The target was a bacterial nitroreductase domain-containing protein.

Target sequence: MELKQAIELRTSNRTFINEPIPIADLKELVRRAGLAPSVNNYQPWVFYAITNSDLLNKMAVKVAAKMKEIPSNNSIAAKNVLSQVEWFATFFENAPAVIAIAMDEYESVLEMGVQMSHEEINKMRNYPDMQSAGAAIQNILLSAVDLGYGACWLSAPMIAKIELEKIIGIQPPHHLIAFVAIGKPSKVAQQKPKKNLDEIFRLIE

Starting minibinder sequence: SEIDRQILEAGERIQDLQDLIYAYDNDIANGPSIVYNPDLTEEEREAAMAALMAALAEYFALRDERRRQ

Co-folded model of the target and the binder:
Amino acid sequence: MELKQAIELRTSNRTFINEPIPIADLKELVRRAGLAPSVNNYQPWVFYAITNSDLLNKMAVKVAAKMKEIPSNNSIAAKNVLSQVEWFATFFENAPAVIAIAMDEYESVLEMGVQMSHEEINKMRNYPDMQSAGAAIQNILLSAVDLGYGACWLSAPMIAKIELEKIIGIQPPHHLIAFVAIGKPSKVAQQKPKKNLDEIFRLIE
Amino acid sequence: SEIDRQILEAGERIQDLQDLIYAYDNDIANGPSIVYNPDLTEEEREAAMAALMAALAEYFALRDERRRQ
């Protein structure tokens, strides 16, 4: 598939047909993810391809349980928001595969004379490790389209990050960043509206 | 299975309603657009939100039923 076409077609798919993804395709998705740029080419990522439906269901149960621990008001509006958040956080259990993205902590070499913690430097640089993770995850999303799959990038499940790390077997120094749910779409998802070019483009000559 | 099919269909309704509401809200939040859905009023947007909440309730009920199997 041409790159322009993959970029224009990519949308978030949250409903999938019950068809297994070949292991070879999961390996190809991860191979392409690993080609993304990273700070100092550190490549801080590990990808866990999860195809076990019982395990995905167990993971979703932990996410839902963690959400019930969040203090909330009893308004109808708050209940409606929490219902939608639970959907966004747990629909991945229905996917034929989930790729969990884990990362170790990138420790930058401190420049001479810098008296800042790693967290302070990382914040000052606008989290270059998270920018690198975004590049790898976008490669997965575009490659899913190229291979004939739909996908969705999820951050909402990370409310249960600690519990999920235990279930998956992710251990320090790695920590869970995100999921990508992947499968053949059951229905063509609508493209979301995008801002016009004039809203996002500024030329400085 | 039948429960899996019902869960899939409920999820599809959720997605369709979310896409509809996002298209409406995008036109309102970002100002005038020539790509506008003239058939969707504020009242119809609220009806779509109510339908979304019903579809979510159905989805979670089916999911909980499947978990008990």
């Amino acid at each position: 598939m041409e790159l322009k076409q993959a970029i224009e077609l990519r949308t978030s798919n949250r409903t999938f047909i019950n068809e297994p993804i070949p292991i070879a395709d999961l390996k190809e998705l991860v191979r392409r993810a690993g080609l993304a740029p990273s700070v100092n080419n550190y490549q801080p990522w590990v990808f866990y391809a999860i195809t076990n439906s019982d395990l995905l269901n167990k993971m979703a149960v932990k996410v839902a349980a963690k959400m019930k621990e969040i203090p909330s008001n009893n308004s109808i509006a708050a209940k409606n928001v929490l219902s939608q958040v639970e959907w966004f956080a747990t629909f991945f259990e229905n996917a034929p595969a989930v790729i969990a993205i884990a990362m170790d902590e990138y420790e930058s070499v401190l420049e001479m004379g810098v008296q800042m913690s790693h967290e302070e430097i990382n914040k000052m640089r606008n989290y270059p490790d998270m920018q690198s993770a975004g590049a790898a995850i976008q490669n997965i999303l575009l490659s899913a389209v190229d291979l004939g799959y739909g996908a969705c990038w999820l951050s909402a499940p990370m409310i249960a990050k600690i519990e999920l790390e235990k279930i998956i077997g992710i251990q320090p120094p790695h920590h869970l960043i995100a999921f990508v749910a992947i499968g053949k779409p059951s229905k063509v998802a609508q493209q979301k509206p995008k801002k016009n070019l004039d809203e996002i483009f500024r030329l400085i000559e | 299975s039948e429960i899996d099919r019902q869960i899939l269909e409920a999820g599809e309704r959720i997605q369709d309603l979310q896409d509809l509401i996002y298209a409406y809200d995008n036109d309102i939040a970002n100002g005038p657009s020539i790509v506008y859905n003239p058939d969707l009023t504020e009242e119809e947007r609220e009806a779509a939100m109510a339908a979304l909440m019903a579809a979510l309730a159905e989805y979670f009920a089916l999911r909980d039923e499947r978990r008990r199997q």

All structures and outcomes described here were predicted by computation, and none was tested experimentally.

The first candidate, I34P, could be regarded as a predicted upgrade to binding. Neither isoleucine nor proline made steady contact with the target from this binder loop position, so the contacts did not explain the gain. The candidate became the template, the design on which further replacements were made.

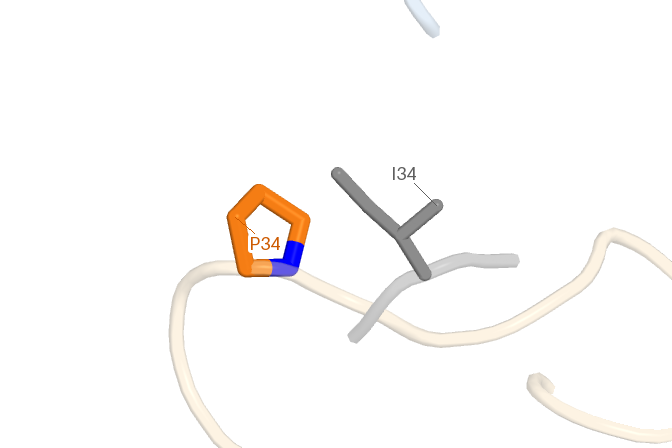
I34P, with the old side chain in gray and the new in orange; target residues, otherwise blue, are too distant to appear. Each close-up shows one of several predicted models, with close polar atoms joined by dashes; the text counts only contacts that most of the models share.

On assessment, E12H/Y59L seemed to hurt predicted binding severely and was discarded. In the binder's first helix, His12 kept the glutamate's hydrogen bond to target Ser186. In the second, Leu59 still lay against target Trp87 but lacked the hydroxyl to bond with Asn94. Binder Gln15 also lost its hydrogen bond to the backbone of target Arg14. These polar losses may have mattered, although neither replacement was isolated.

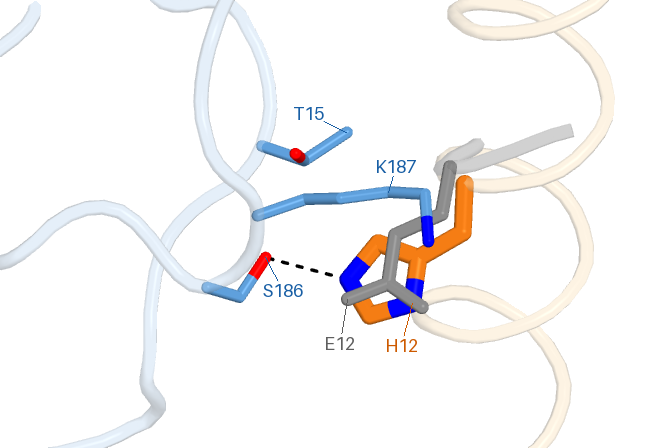
E12H beside target Thr15, Ser186 and Lys187.

With D19N/M53N/Y59I, the binder was expected to bind less readily, and the template stood. Binder Asn19 gave up the aspartate's hydrogen bond to the backbone of target Gln190, while Asn53, shorter than methionine, reached target Asn80 but no longer Gln84. Binder Ile59 preserved the contact with target Trp87 and forfeited the bond to Asn94, a loss shared with the preceding candidate.

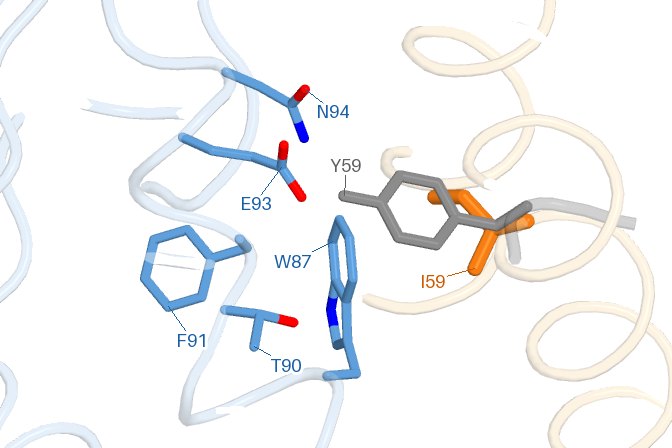
Y59I among target Trp87, Thr90, Phe91, Glu93 and Asn94.

In the modelled complex, S33P/Y36D was an affinity-reducing change and was set aside. Binder loop residues Ser33 and Tyr36 had rested against target Pro193 and Gln190, respectively, whereas neither successor held a steady contact. Either loss, or an altered loop shape, could have been responsible.

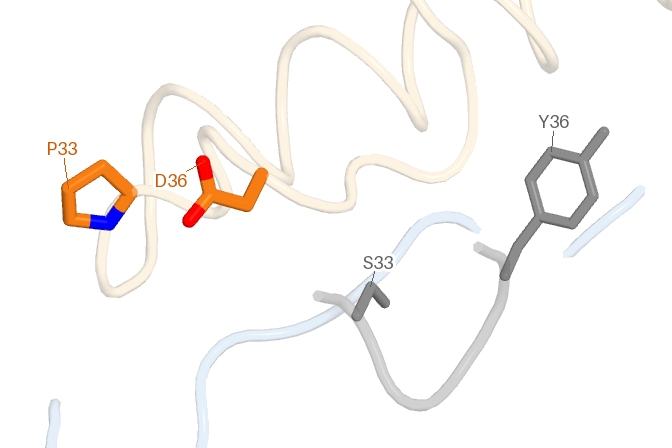
S33P/Y36D, with no target residue near enough to be drawn.

Q18P was best read as neutral for predicted binding and was not adopted. Binder Gln18 had hydrogen-bonded to target Trp87 and touched Phe88; proline, which tends to disturb helices, did neither. The pose shifted, and binder Gln15 gained contacts with target Arg14 and Thr15 as binder Tyr22 left target Lys192 and Pro193. The gains may have offset the losses.

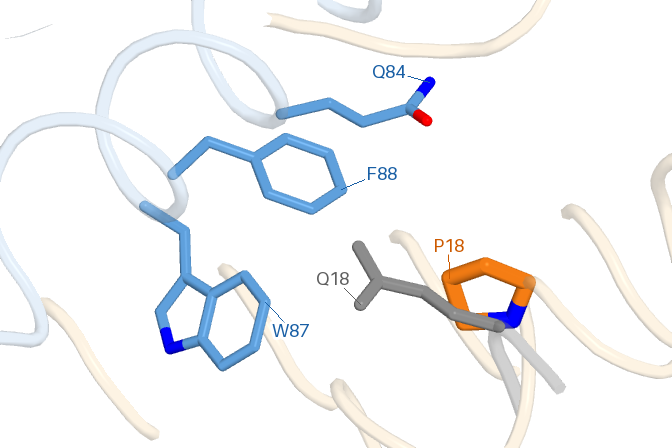
Q18P near target Gln84, Trp87 and Phe88.

Evaluation of L8F/F60R pointed to a large fall in predicted binding, leaving the template unchanged. Binder Phe8 added target Phe16 to the leucine's contacts. On the second helix, Arg60 exchanged the phenylalanine's packing against target Ser83, Glu86 and Trp87 for a hydrogen bond to Ser83, and binder Gln18 lost its bond to Trp87. A flexible, charged side chain may have covered this patch poorly, though the added bulk at position 8 could also have contributed.

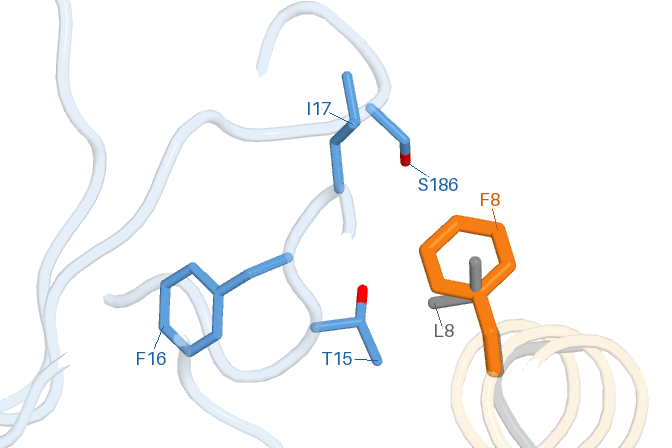
L8F beside target Thr15, Phe16, Ile17 and Ser186.

Carrying G11S/Q18N/N26S, the binder was predicted to bind much as before, so the template was kept. Binder Ser11, like glycine, only grazed the target, and Ser26 maintained the contact with target Pro193. The shorter Asn18 still met target Phe88 but no longer bonded to Trp87. A new hydrogen bond from binder Ser33 to the backbone of target Lys194 may have compensated.

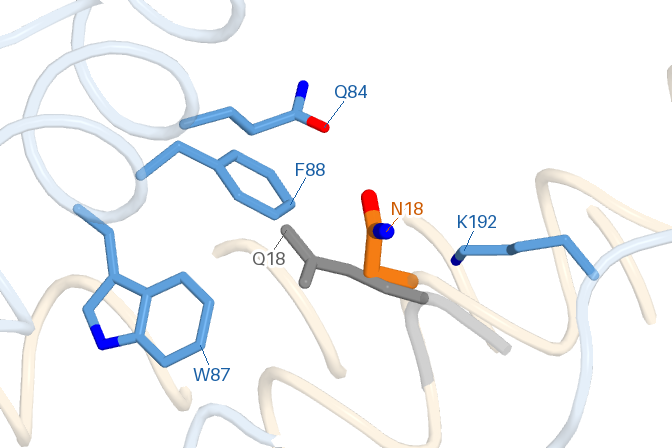
Q18N with target Gln84, Trp87, Phe88 and Lys192.

For the computed complex, A10V/Q18L/S33P was an affinity-enhancing change, and it became the template. Binder Leu18 lost the hydrogen bond to target Trp87 but offered Phe88 a nonpolar surface suited to an aromatic ring. Binder Val10, like alanine, had no steady contact, and Pro33 relinquished the serine's contact with target Pro193. Meanwhile, binder Tyr22 gained a hydrogen bond to target Gln84, and binder Gln15 settled against target Arg14 and Trp87. The benefit could not be assigned to any one replacement.

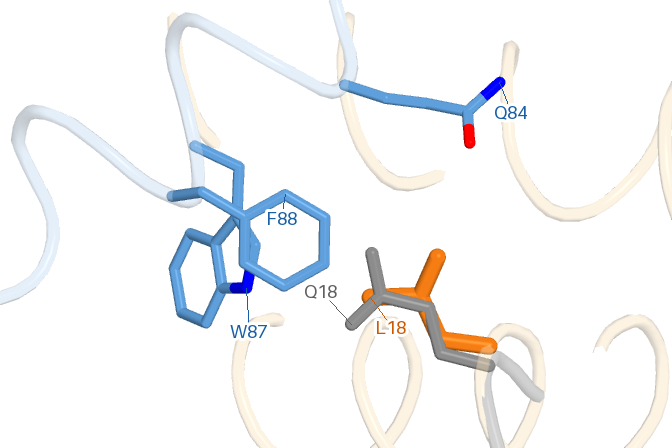
Q18L facing target Gln84, Trp87 and Phe88.

Y22F/N26H amounted to a predicted downgrade from this new template and was dropped. Without the hydroxyl, binder Phe22 could not bond to target Gln84 and lay against Lys192 and Pro193. Binder His26 also met Pro193, whereas the asparagine had touched target Phe88 and bonded through its backbone to Arg14. The salt bridge between binder Asp25 and target Arg14 disappeared too, suggesting a less securely anchored loop.

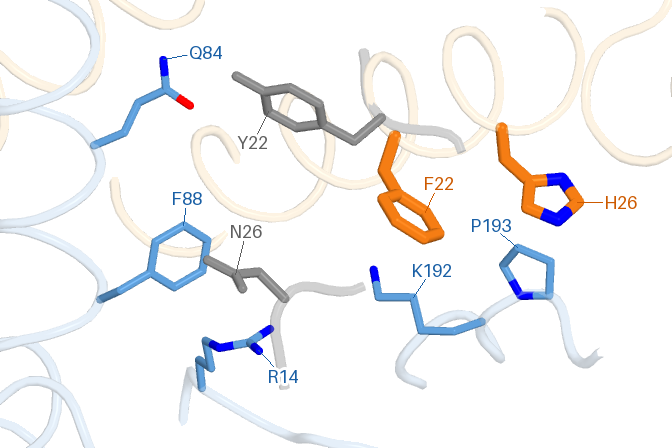
Y22F/N26H with target Arg14, Gln84, Phe88, Lys192 and Pro193.

On examination, L8F/Q15I/Y59F appeared to weaken predicted binding and was not retained. Binder Phe8 kept target Ser186 but lost Thr15. Binder Ile15 and Phe59 both stayed against target Trp87, yet their nonpolar side chains could not reproduce the respective hydrogen bonds to target Arg14 and Asn94. New polar contacts from binder Glu12 to target Thr15 and Lys187 apparently did not make up the difference.

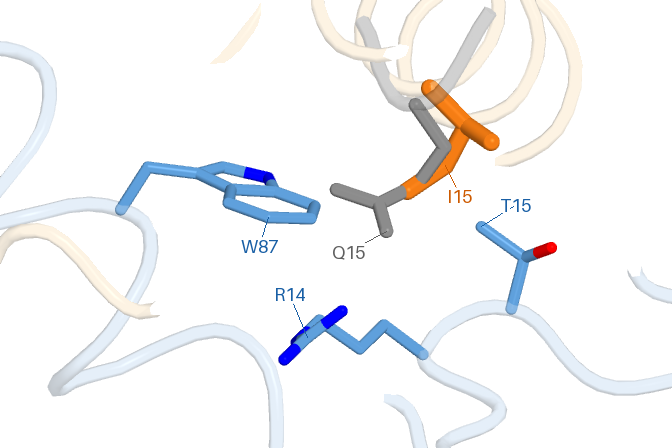
Q15I beside target Arg14, Thr15 and Trp87.

After Y22T/L52I, the binder was expected to bind far less readily, and the candidate was rejected. Binder Ile52 touched target Gln84 as leucine had, but the small Thr22 lost all the tyrosine's steady contacts, including hydrogen bonds to target Gln84 and Lys192. Binder Asp25 and Asn26 again lost their holds on target Arg14 and Phe88, respectively. Position 22 was thus the likelier cause, though it was not changed alone.

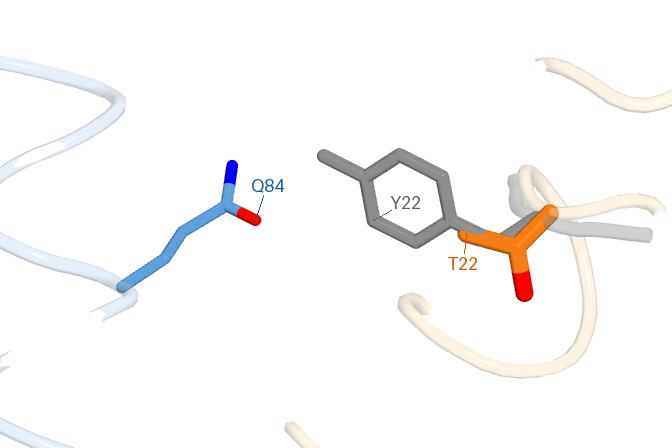
Y22T near target Gln84.

Within the modelled complex, L8P/E12I/D19L was roughly affinity-neutral and was not carried forward. Binder Pro8 lost the leucine's packing and only brushed target Phe16, Ile12 stayed against target Ser186 without the hydrogen bond, and Leu19 surrendered the salt bridge to target Lys192. New loop contacts may have balanced these losses, since binder Asp27 paired with target Arg10 and binder Ala29 met target Phe91.

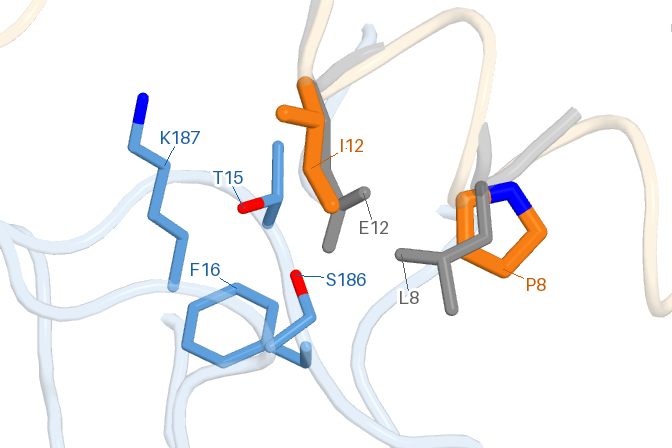
L8P/E12I with target Thr15, Phe16, Ser186 and Lys187.

Q15F/A23L could be considered neutral for predicted binding, and the template remained. Binder Phe15 lay against target Lys187 in place of the glutamine's partners, Arg14 and Trp87. Binder Leu23 formed a backbone hydrogen bond to target Lys192, which alanine had scarcely reached. Binder Asp27 again engaged target Arg10 and Arg14, perhaps offsetting the losses in the helix.

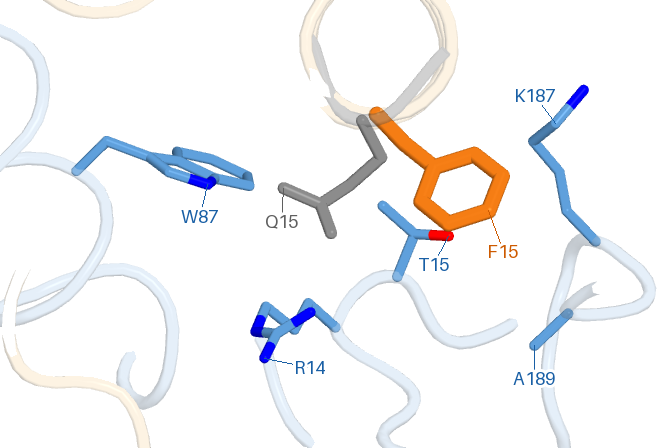
Q15F among target Arg14, Thr15, Trp87, Lys187 and Ala189.

Assessment of M53A suggested little effect on predicted binding, and methionine was kept. Binder Met53 had reached from the second helix to target Asn80 and Gln84, whereas alanine only skimmed Asn80. Because this replacement was made alone, it implied that the methionine's packing contributed little.

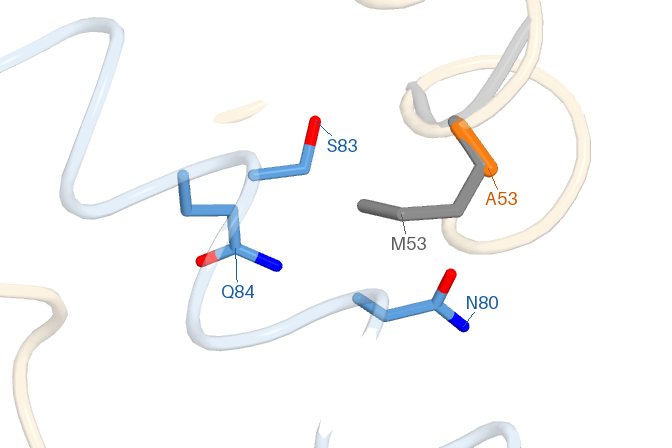
M53A near target Asn80, Ser83 and Gln84.

With L18F/P34I, the binder was predicted to bind more readily, and this candidate became the template. Binder Phe18 spread across target Gln84, Trp87 and Phe88, where leucine had met only Phe88. Position 34 returned to isoleucine, still without steady contact. Binder Asp27 gained a salt bridge to target Arg10 and a backbone hydrogen bond to Arg14, while binder Asp19 lost its salt bridge to target Lys192. Either the new packing or an adjustment of the loop could have produced the gain.

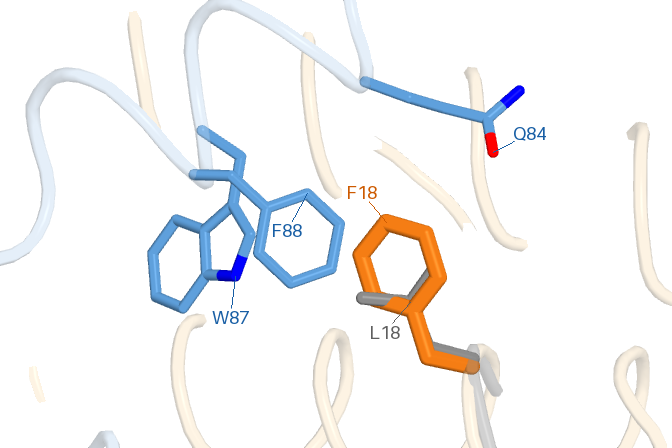
L18F facing target Gln84, Trp87 and Phe88.

In the computed complex, F18I was approximately affinity-neutral and did not displace the template. Binder Ile18 kept only the contact with target Phe88, while binder Tyr22 regained packing against target Gln84. The ring's broader reach therefore seemed dispensable, which cautioned against crediting it alone for the preceding gain.

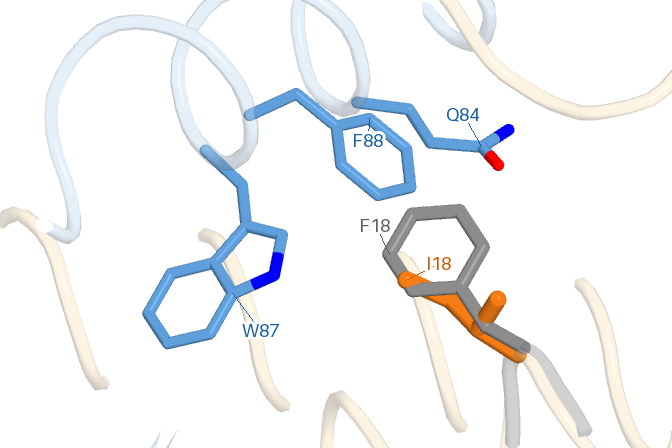
F18I facing target Gln84, Trp87 and Phe88.

The best design overall was thus the L18F/P34I candidate, predicted to bind far better than the starting minibinder. Since position 34 had reverted, its net replacements were A10V/Q18F/S33P.

Final sequence: SEIDRQILEVGERIQDLFDLIYAYDNDIANGPPIVYNPDLTEEEREAAMAALMAALAEYFALRDERRRQ

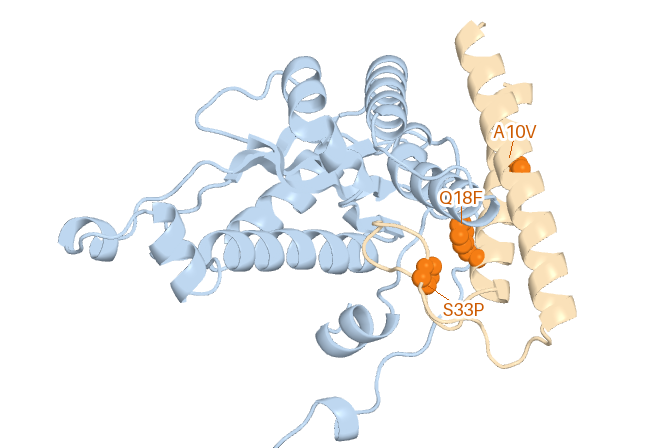
The final complex, with the target in pale blue, the binder in pale orange and the side chains of A10V/Q18F/S33P as orange spheres.

Taken together, the predictions favored a binder that covered target Trp87 and Phe88 with largely nonpolar side chains, supplied by Ile14, Phe18, Leu56 and Tyr59; isoleucine served about as well at position 18. They also favored tyrosines at binder positions 22 and 59, able to hydrogen-bond to target Gln84 and Asn94. Every candidate that removed either fared worse, although always alongside other replacements.

Complementary charges surrounded this core in the final model: binder Asp16, Asp25 and Asp27 paired with target Lys187, Arg14 and Arg10, and binder Arg63, Arg66 and Arg67 with target Glu86 or Glu93. Binder Ala29 also joined the backbone of target Trp153, Ser155 and Ala156. None of these positions was varied, so their importance was inferred from structure alone.

The predictions tolerated alanine at binder position 53 and, in particular combinations, nonpolar residues at 12, 15 and 19. They disfavored combinations that removed either tyrosine hydroxyl, detached the loop from target Arg14 and Phe88, enlarged Leu8 to phenylalanine, or put a charged residue in place of binder Tyr36 or Phe60.